# Nanobody edits against D-dopachrome decarboxylase

Target, D-dopachrome decarboxylase from Neoheterodontei (the sequence may be one domain of it): MPLCFIYTNLKSECFGEDFEENFISCLADTLSKPKDRITVILNAGSRMTYAGEKQDGVLCQIHSIGVFDQERNPDYFHKLCSWLSAETKLEPSRITLQFIDLPAHMVKKGL

Starting binder, a nanobody (VHH) of 118 residues: EVQLVESGGGLVQPGGSLRLSCTASGMIFSIFSMGWYRQAPGNQRELAATISSSGIPVYADSVKGRFTISRDKNTVYLQMNSLKPEDTAVYYCHLVEDLGDGSWLFYWGQGTQVTVSS

Here is the predicted structure of the unmutated complex.
């Protein structure tokens, strides 16, 4: 079950009403996961410094089981960073992606 | 130092075509991606198209189906077809260098003007 946390000091108004659904579609295609297994949480308007500076930035953390490795991650980063750059109008240097690989036993859906 | 030199901009009528090129020179450890951003007057610089070292392209929605990005070694091309007045902008070449130690460097060209008008 992919779980994506987005933290940004960009205001909520910078994001369209459908941003989360559109990003879920991008993640589903990129990670080869079903859309109904993906959760996106957007934390807009956060107080943050980005790369040691008080400028606009996005931090995107993606947790998933069995999709992240050294061979596949570069293409994931390219697709996701480019999508976020287009959507937020931020230069790629302002976007940080963190990929967190999870063992299957570390994630459970409640009954 | 890595330098990016763009060419191929100009004035074209609506519906016309242009082909941009950008060549990277200097000592480059490894190219992660190259691409094009554009900036219209009064707007932020925004993504038009990028292509990874493995050949995977990404396009902004506003250019999908009309623009084609391609790369040959240190040169990236943008074929722009069915041009619209909304495509008028300065187009900046962009390169991401992978240094191999978990760090990246980002480079920008000087920009080339594309103007679409009657």

Both chains are numbered sequentially from the first residue shown, so the nanobody numbers do not follow an antibody scheme. The target belongs to the same protein family as the cytokine MIF.

The structures and binding effects on this page all come from computation; none has been measured in a laboratory, and whether any of these designs really binds is unknown.

The site on the target is mostly one helical face plus the loop that follows it. The helical part offers D75, F77, H78, K79, C81, S82, S85 and A86; the loop offers K89, E91, P92 and S93. It is a mixed surface: F77, C81, A86 and P92 are apolar, while D75, K79, K89 and E91 carry charge.

The starting nanobody meets this surface with all three CDRs and some framework. In CDR1, F32 packs against the target's P74 and H78. In CDR2, T50 hydrogen-bonds to S82, S54 hydrogen-bonds to D75, S52 and I56 sit around H78, and V58 packs on S82. In CDR3, H94 and F106 cover P92, and W104 lies on F77. From the framework, Y37 reaches S85 and P92, E46 forms a salt bridge with K89, L47 packs on S82 and A86, and W108 packs on E91.

Each step below edits the running best, which at first is the starting design.

## 1. F106T

The edit replaces F106, a CDR3 residue whose ring packs on the target's P92 and S93, with the smaller, more polar threonine. The edited design scores below the running best, which stays as it is. The model no longer settles on a clear placement for the binder, so no new contacts can be read for T106. A likely reason is that threonine, lacking the ring, covers less of P92 in this version of the interface.

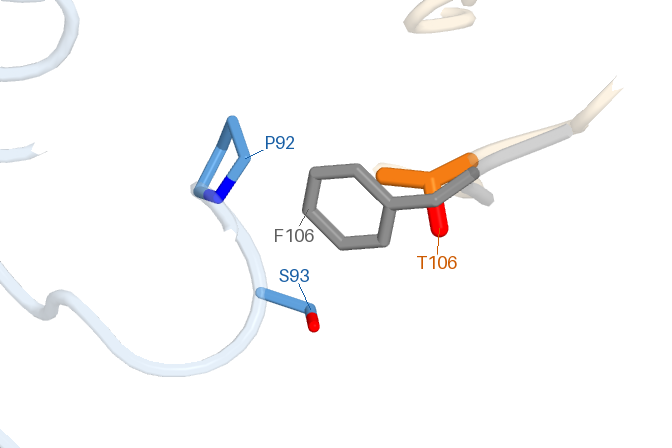
Close-up of F106T with the target's P92 and S93; the old side chain is gray, the new one orange and the target's residues blue. Each close-up shows one of several predicted models, with close polar atoms joined by dashes; only those that persist from model to model count as bonds in the text.

## 2. I56T with F106T

Here F106T returns alongside I56T in CDR2. I56 packs on the target's D75, H78 and K79, and its backbone hydrogen-bonds to H78; F106 packs on P92 and S93. Together the edits are expected to give a much weaker binder, and the running best is kept. The binding pose is again uncertain. Both changes trade apolar bulk for a smaller polar side chain, which may loosen two ends of the contact, but the pair does not show how much I56T contributes.

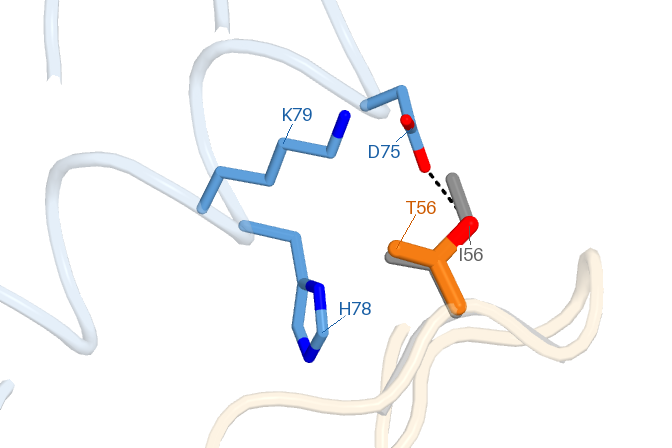
Close-up of I56T with the target's D75, H78 and K79.

## 3. V58P

V58, near the end of CDR2, packs on the target's S82. This edit puts proline there. Predicted affinity is much lower, so V58 remains. No reliable pose emerges for the edited design. Proline restricts the backbone and lacks the hydrogen that a backbone NH can donate, so the harm may come from disturbing the CDR2 region rather than from losing one side-chain contact.

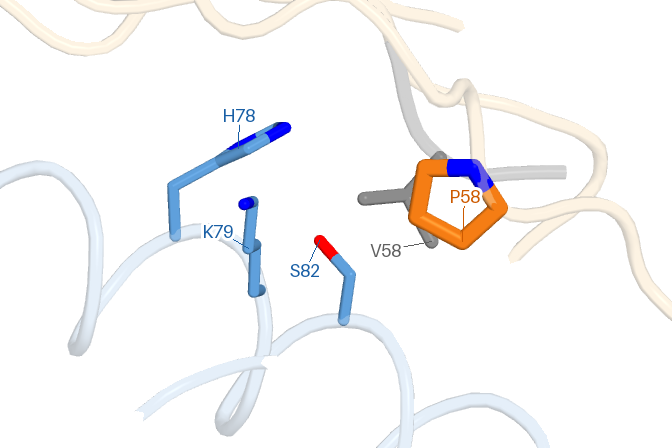
Close-up of V58P with the target's H78, K79 and S82.

## 4. H94L

H94, at the start of CDR3, packs on the target's P92. The edit swaps its polar ring for leucine's apolar chain. The predicted effect is strongly positive, and H94L is carried forward into the running best. L94 still packs on P92, while V58 gains contact with K79 and W104 with C81. Some packing goes: F32 leaves P74 and H78, and I56 leaves H78. An apolar side chain probably suits P92 better than a polar one that can carry charge.

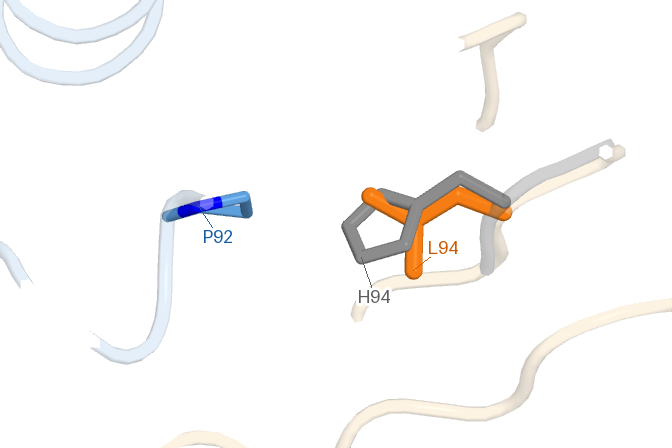
Close-up of H94L with the target's P92.

## 5. I56T with F106D

Two edits are made on the new background. I56 now packs on the target's D75, and F106 still packs on P92 and S93; they become threonine and aspartate. The design scores far below the running best, which does not change. The model finds no dependable pose. Aspartate removes the ring and brings a negative charge close to the target's E91, which may be unfavorable, but with I56T present the cause cannot be pinned to either edit.

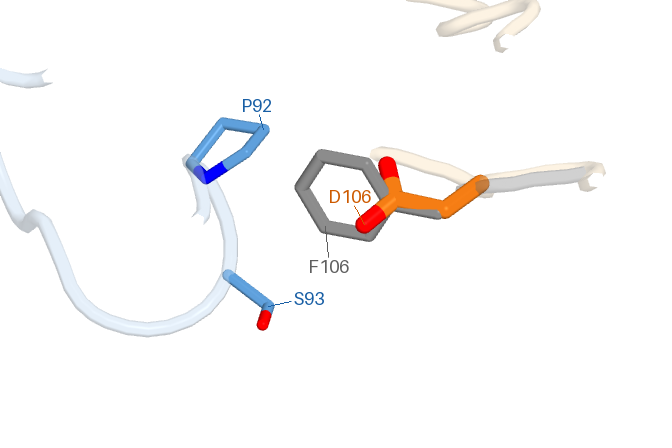
Close-up of F106D, laid onto the earlier design's pose, with the target's P92 and S93.

## 6. I51P with I56L

Both edits fall in CDR2. I51 makes only slight contact with the target's H78, and I56 packs on D75. Proline replaces the first and leucine the second. This combination is expected to be a far weaker binder, and neither edit is kept. Its pose is left unresolved. Isoleucine to leucine is a mild change in chemistry, whereas proline constrains the backbone, so I51P is the more natural suspect; the two are not tested apart.

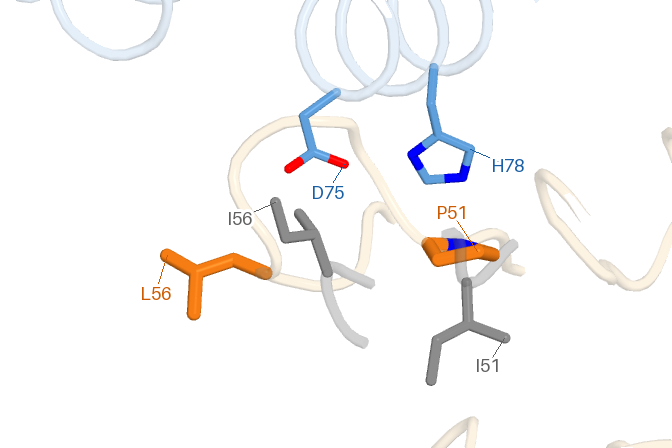
Close-up of I56L and I51P, laid onto the earlier design's pose, with the target's D75 and H78.

## 7. F29S with F106T

F29 lies in CDR1 and has no lasting contact with the target. F106 packs on the target's P92 and S93. The edits make them serine and threonine, the second repeating the change from step 1, now with L94 in place. Predicted affinity is higher, and both edits join H94L in the running best.

T106 keeps only a light touch on E91, P92 and S93. F32, however, now packs on P74, F77 and H78. In exchange, R45 loses a salt bridge with E91, V58 its packing on K79, and W104 its packing on F77. The fuller use of F32 may be what helps, though the pair leaves open which edit matters, or whether both do.

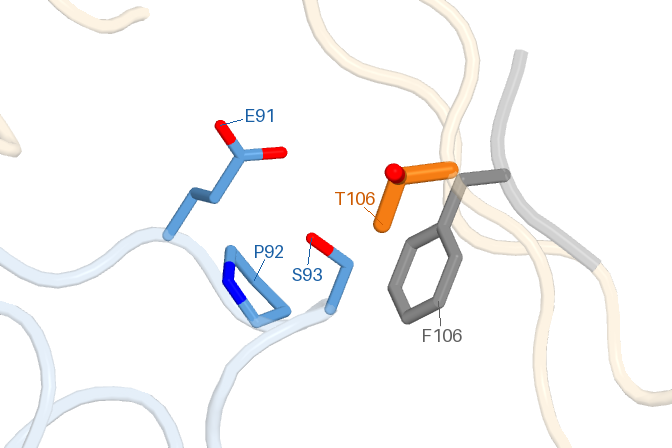
Close-up of F106T with the target's E91, P92 and S93.

## 8. L94M

L94 packs on the target's P92, and methionine is another apolar side chain, longer and more flexible. The edited design scores level with the running best, so L94 stays. M94 packs on P92 as well. The likely reading is that this spot asks for apolar cover and is not strict about its exact shape.

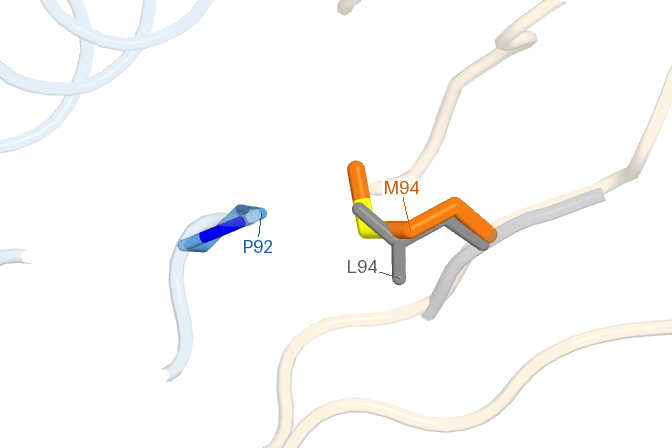
Close-up of L94M with the target's P92.

## 9. L94H with T106F

This step returns two CDR3 positions to their starting residues. L94 packs on the target's P92, while T106 only grazes E91, P92 and S93. The predicted effect is strongly negative, and the running best keeps L94 and T106. H94 and F106 both pack on P92, and F106 also on S93, yet V96 loses P92, and W104 loses both its packing on C81 and its hydrogen bond to the backbone of P92. Extra contact from F106 evidently does not make up for the rest in the model; a polar residue at 94 may again be part of the problem.

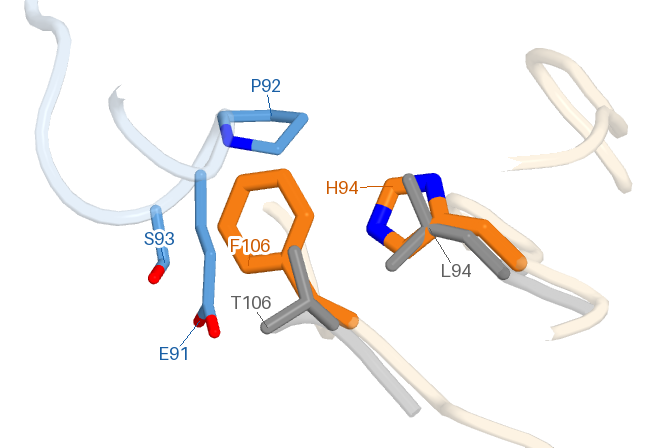
Close-up of T106F and L94H with the target's E91, P92 and S93.

## 10. T50S with L94S

T50, in CDR2, hydrogen-bonds to the target's S82, and L94 packs on P92. Both become serine. The double edit is expected to be a much weaker binder, and it is dropped. S50 keeps the hydrogen bond to S82, but S94 has no steady contact with the target. Losing the apolar cover over P92 is a plausible cause, though T50S is never tried alone.

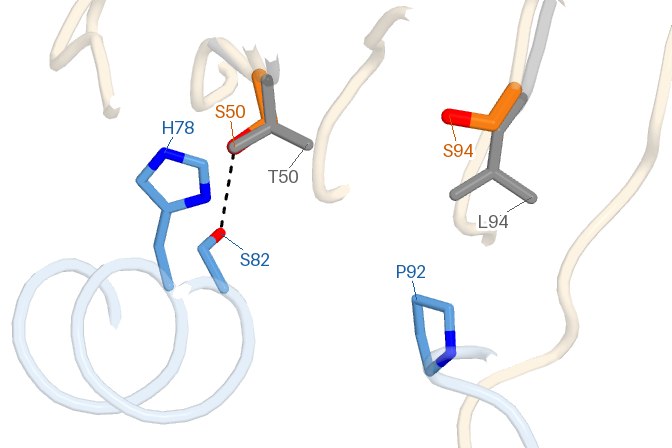
Close-up of T50S and L94S with the target's H78, S82 and P92.

## 11. F32K

F32 in CDR1 packs on the target's P74, F77 and H78. The edit exchanges its ring for a long, positively charged chain. The result scores far below the running best, and F32 is retained. K32 just brushes P74. W104 regains F77, but V96 loses P92 and W108 loses a hydrogen bond to E91. A charged lysine is probably a poor stand-in for an aromatic ring against F77 and P74.

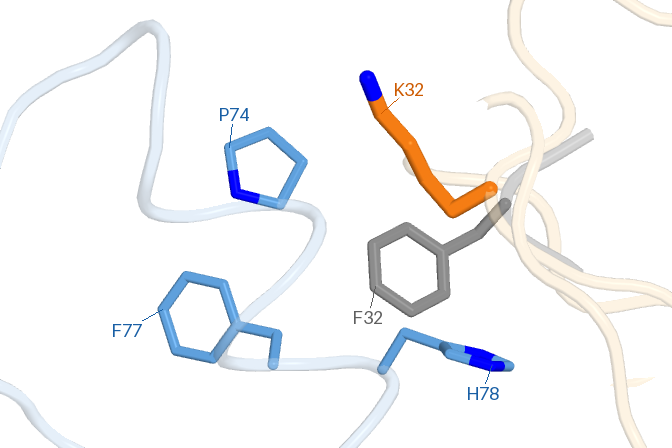
Close-up of F32K with the target's P74, F77 and H78.

## 12. S52T

S52, in CDR2, packs on the target's H78 and hydrogen-bonds to it through its backbone. Threonine adds one methyl group. Predicted affinity drops sharply, leaving S52 in place. T52 still packs on H78 but gives up the backbone hydrogen bond, while T50 gains a hydrogen bond to H78. The added bulk may be awkward here, but the contacts do not fully explain so large a fall.

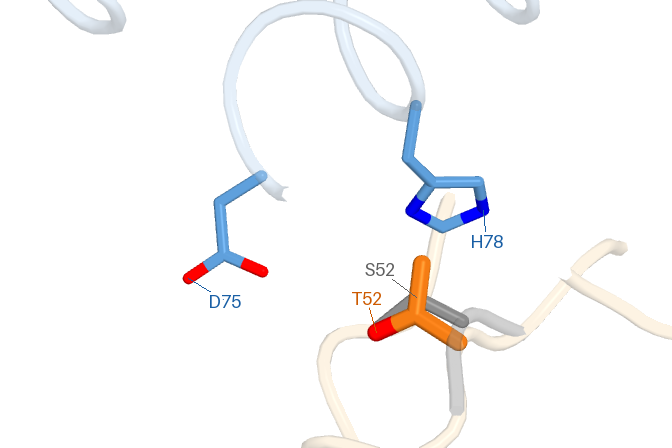
Close-up of S52T with the target's D75 and H78.

## 13. W104R

W104, in CDR3, packs on the target's C81 and hydrogen-bonds to the backbone of P92. Arginine replaces it. The design is expected to bind far more weakly, and W104 stays. R104 has only a faint contact with F77, and elsewhere Q44 loses K89 and V96 loses P92. Putting a positive charge where an aromatic ring covered an apolar patch likely costs more than arginine's length can repay.

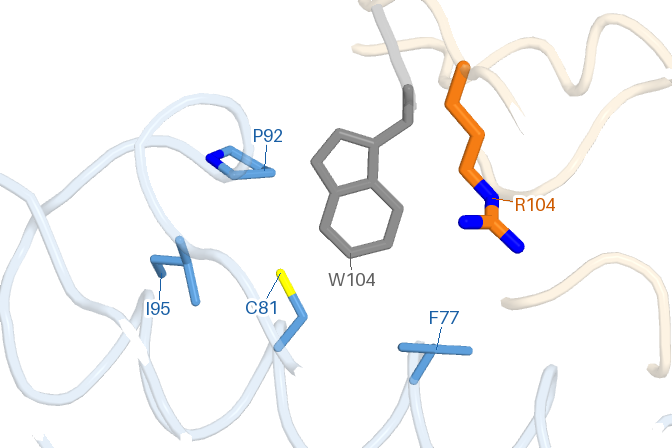
Close-up of W104R with the target's F77, C81, P92 and I95.

## 14. F32Y

At F32, which packs on the target's P74, F77 and H78, this edit keeps the aromatic ring and adds a hydroxyl. The predicted effect is negative, though less severe than with lysine, and the running best is unchanged. Y32 still packs on P74 and F77 but no longer on H78. The added polar group may simply fit this contact less well than a plain ring.

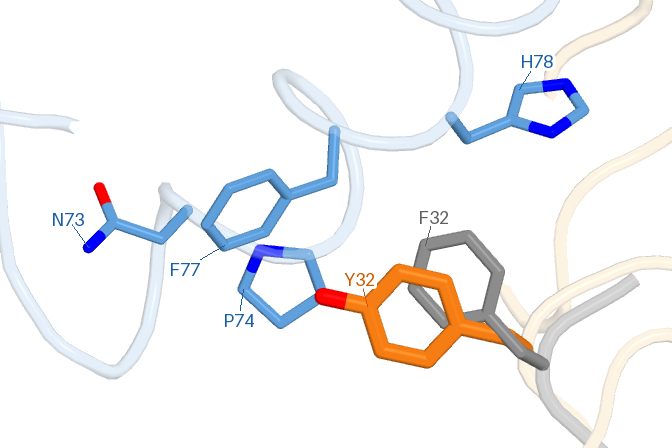
Close-up of F32Y with the target's N73, P74, F77 and H78.

## 15. S33W

S33, next to F32 in CDR1, has only marginal contact with the target's H78. The edit puts the largest aromatic side chain in its place. The design scores above the running best, and S33W is carried forward with H94L, F29S and F106T.

W33 packs on F77, H78, C81 and P92. T50 gains a hydrogen bond to H78, V58 packs on K79 and W104 on F77. In return F32 leaves H78, and the backbone hydrogen bonds from S52 and I56 to H78 disappear. The broad apolar surface of tryptophan probably outweighs those losses.

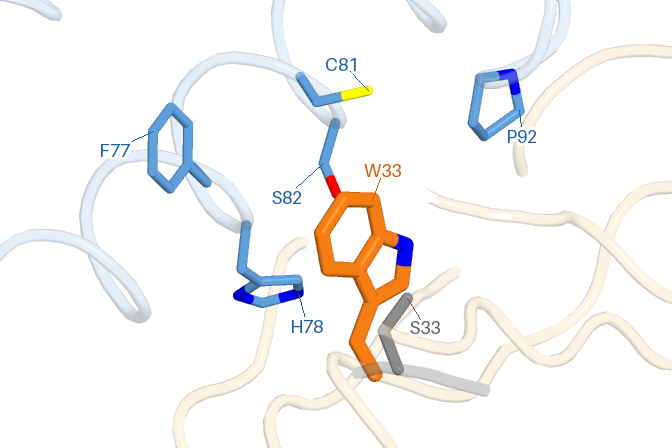
Close-up of S33W with the target's F77, H78, C81, S82 and P92.

## 16. T50D

T50 now hydrogen-bonds to the target's H78 and S82. Aspartate keeps a similar size but brings a negative charge. The predicted effect is close to neutral, and T50 is kept. D50 holds both hydrogen bonds and also packs on H78, while L47 loses A86 and V58 loses K79. These gains and losses may roughly cancel.

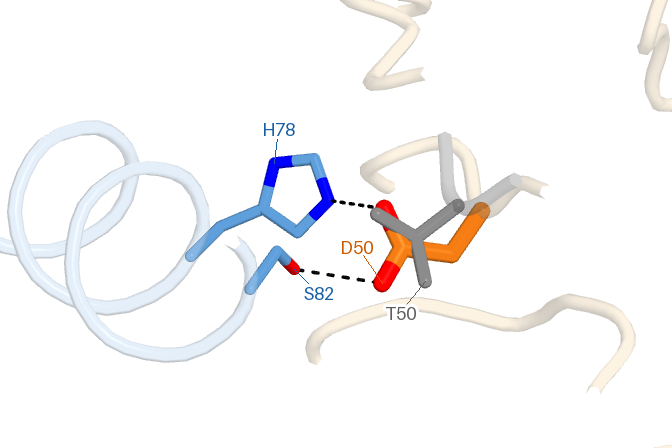
Close-up of T50D with the target's H78 and S82.

## 17. F32W with T50G

F32 packs on the target's P74 and F77, and T50 hydrogen-bonds to H78 and S82. The edits enlarge the first and strip the second of its side chain. Together they are expected to make a much weaker binder, and the running best stands. The model gives no trustworthy pose. Glycine cannot make the side-chain hydrogen bonds that threonine can, and tryptophan may be too large beside W33, but the edits are not separated.

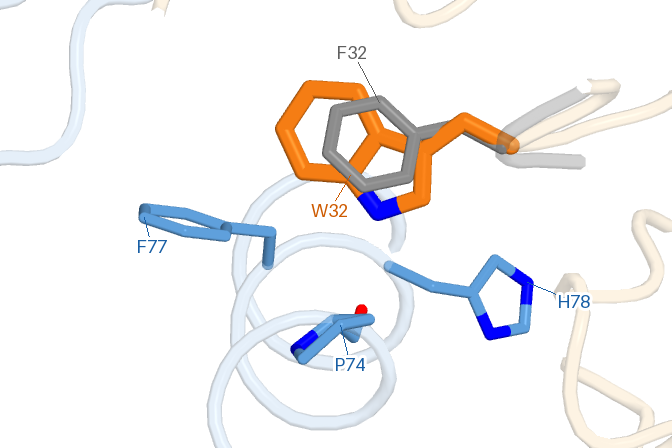
Close-up of F32W, laid onto the earlier design's pose, with the target's P74, F77 and H78.

## 18. I56Y with L94I

I56 packs on the target's D75 and L94 on P92. Tyrosine and isoleucine take their places. The double edit scores on a par with the running best, which is left alone. Y56 packs on K79 instead of D75, and I94 stays on P92. Tyrosine may trade one neighbor for another at little net cost, while I94 preserves the apolar contact.

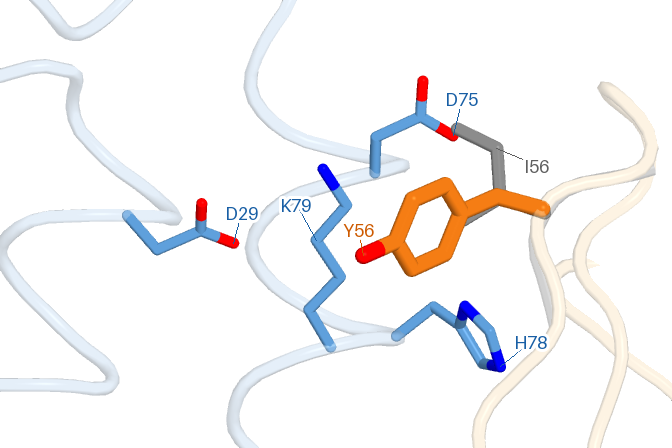
Close-up of I56Y with the target's D29, D75, H78 and K79.

## 19. S54K

S54, in CDR2, hydrogen-bonds to the target's D75. Lysine offers a longer, positively charged chain. Predicted affinity is essentially unchanged, so S54 remains. K54 forms a salt bridge with D75 in place of the hydrogen bond. Opposite charges suit each other, but any gain may be offset by the cost of holding a flexible chain still and stripping its water.

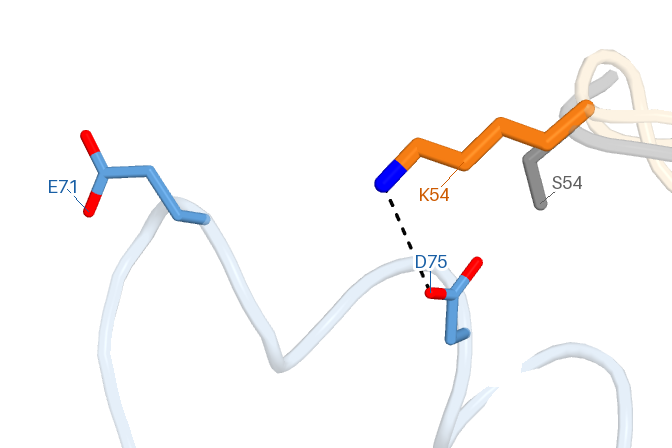
Close-up of S54K with the target's E71 and D75.

## The overall best

The overall best is the design from step 15, which carries F29S, S33W, H94L and F106T and has a far higher predicted affinity than the start: EVQLVESGGGLVQPGGSLRLSCTASGMISSIFWMGWYRQAPGNQRELAATISSSGIPVYADSVKGRFTISRDKNTVYLQMNSLKPEDTAVYYCLLVEDLGDGSWLTYWGQGTQVTVSS

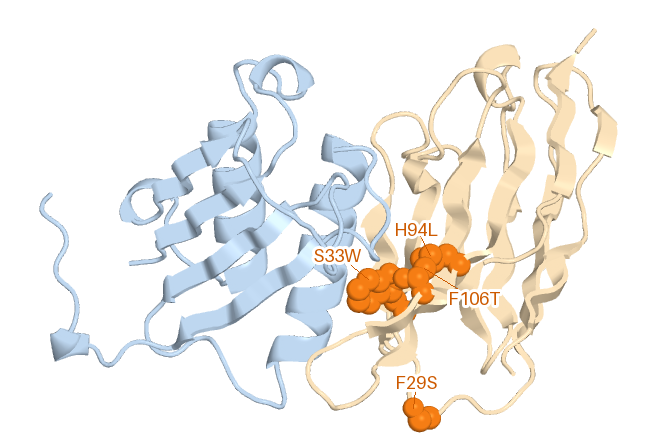
The whole final complex, with the target pale blue, the binder pale orange and the side chains that differ from the start shown as orange spheres.

## What this target wants from a binder

The predictions favor an apolar, largely aromatic center. Binder residues F32, W33 and W104 cover the target's F77, with C81 and P92 close by. At 32, a plain phenylalanine is preferred: tyrosine is worse and lysine far worse, while tryptophan fails only in company with T50G. At 104, tryptophan is favored over arginine.

Position 94 wants an apolar side chain of moderate size over P92. Leucine is far better than histidine, methionine does equally well, and isoleucine is tolerated alongside I56Y. Serine and histidine appear in later double edits that do badly. Position 106 depends on its surroundings: threonine hurts in the starting design but belongs to an improved pair once L94 is present.

Around that center, polar contacts help hold the edge. Position 50 should probably keep a side chain able to hydrogen-bond with H78 and S82, and threonine or aspartate serves. Position 54 can meet D75 with serine or lysine. S52 is best left small, and E46 keeps its salt bridge with K89, though no edit tests it.

The predictions advise against a positive charge at 32 or 104, and against proline at 58. Proline at 51 and threonine at 56 are also doubtful, having appeared only in combinations that fare far worse.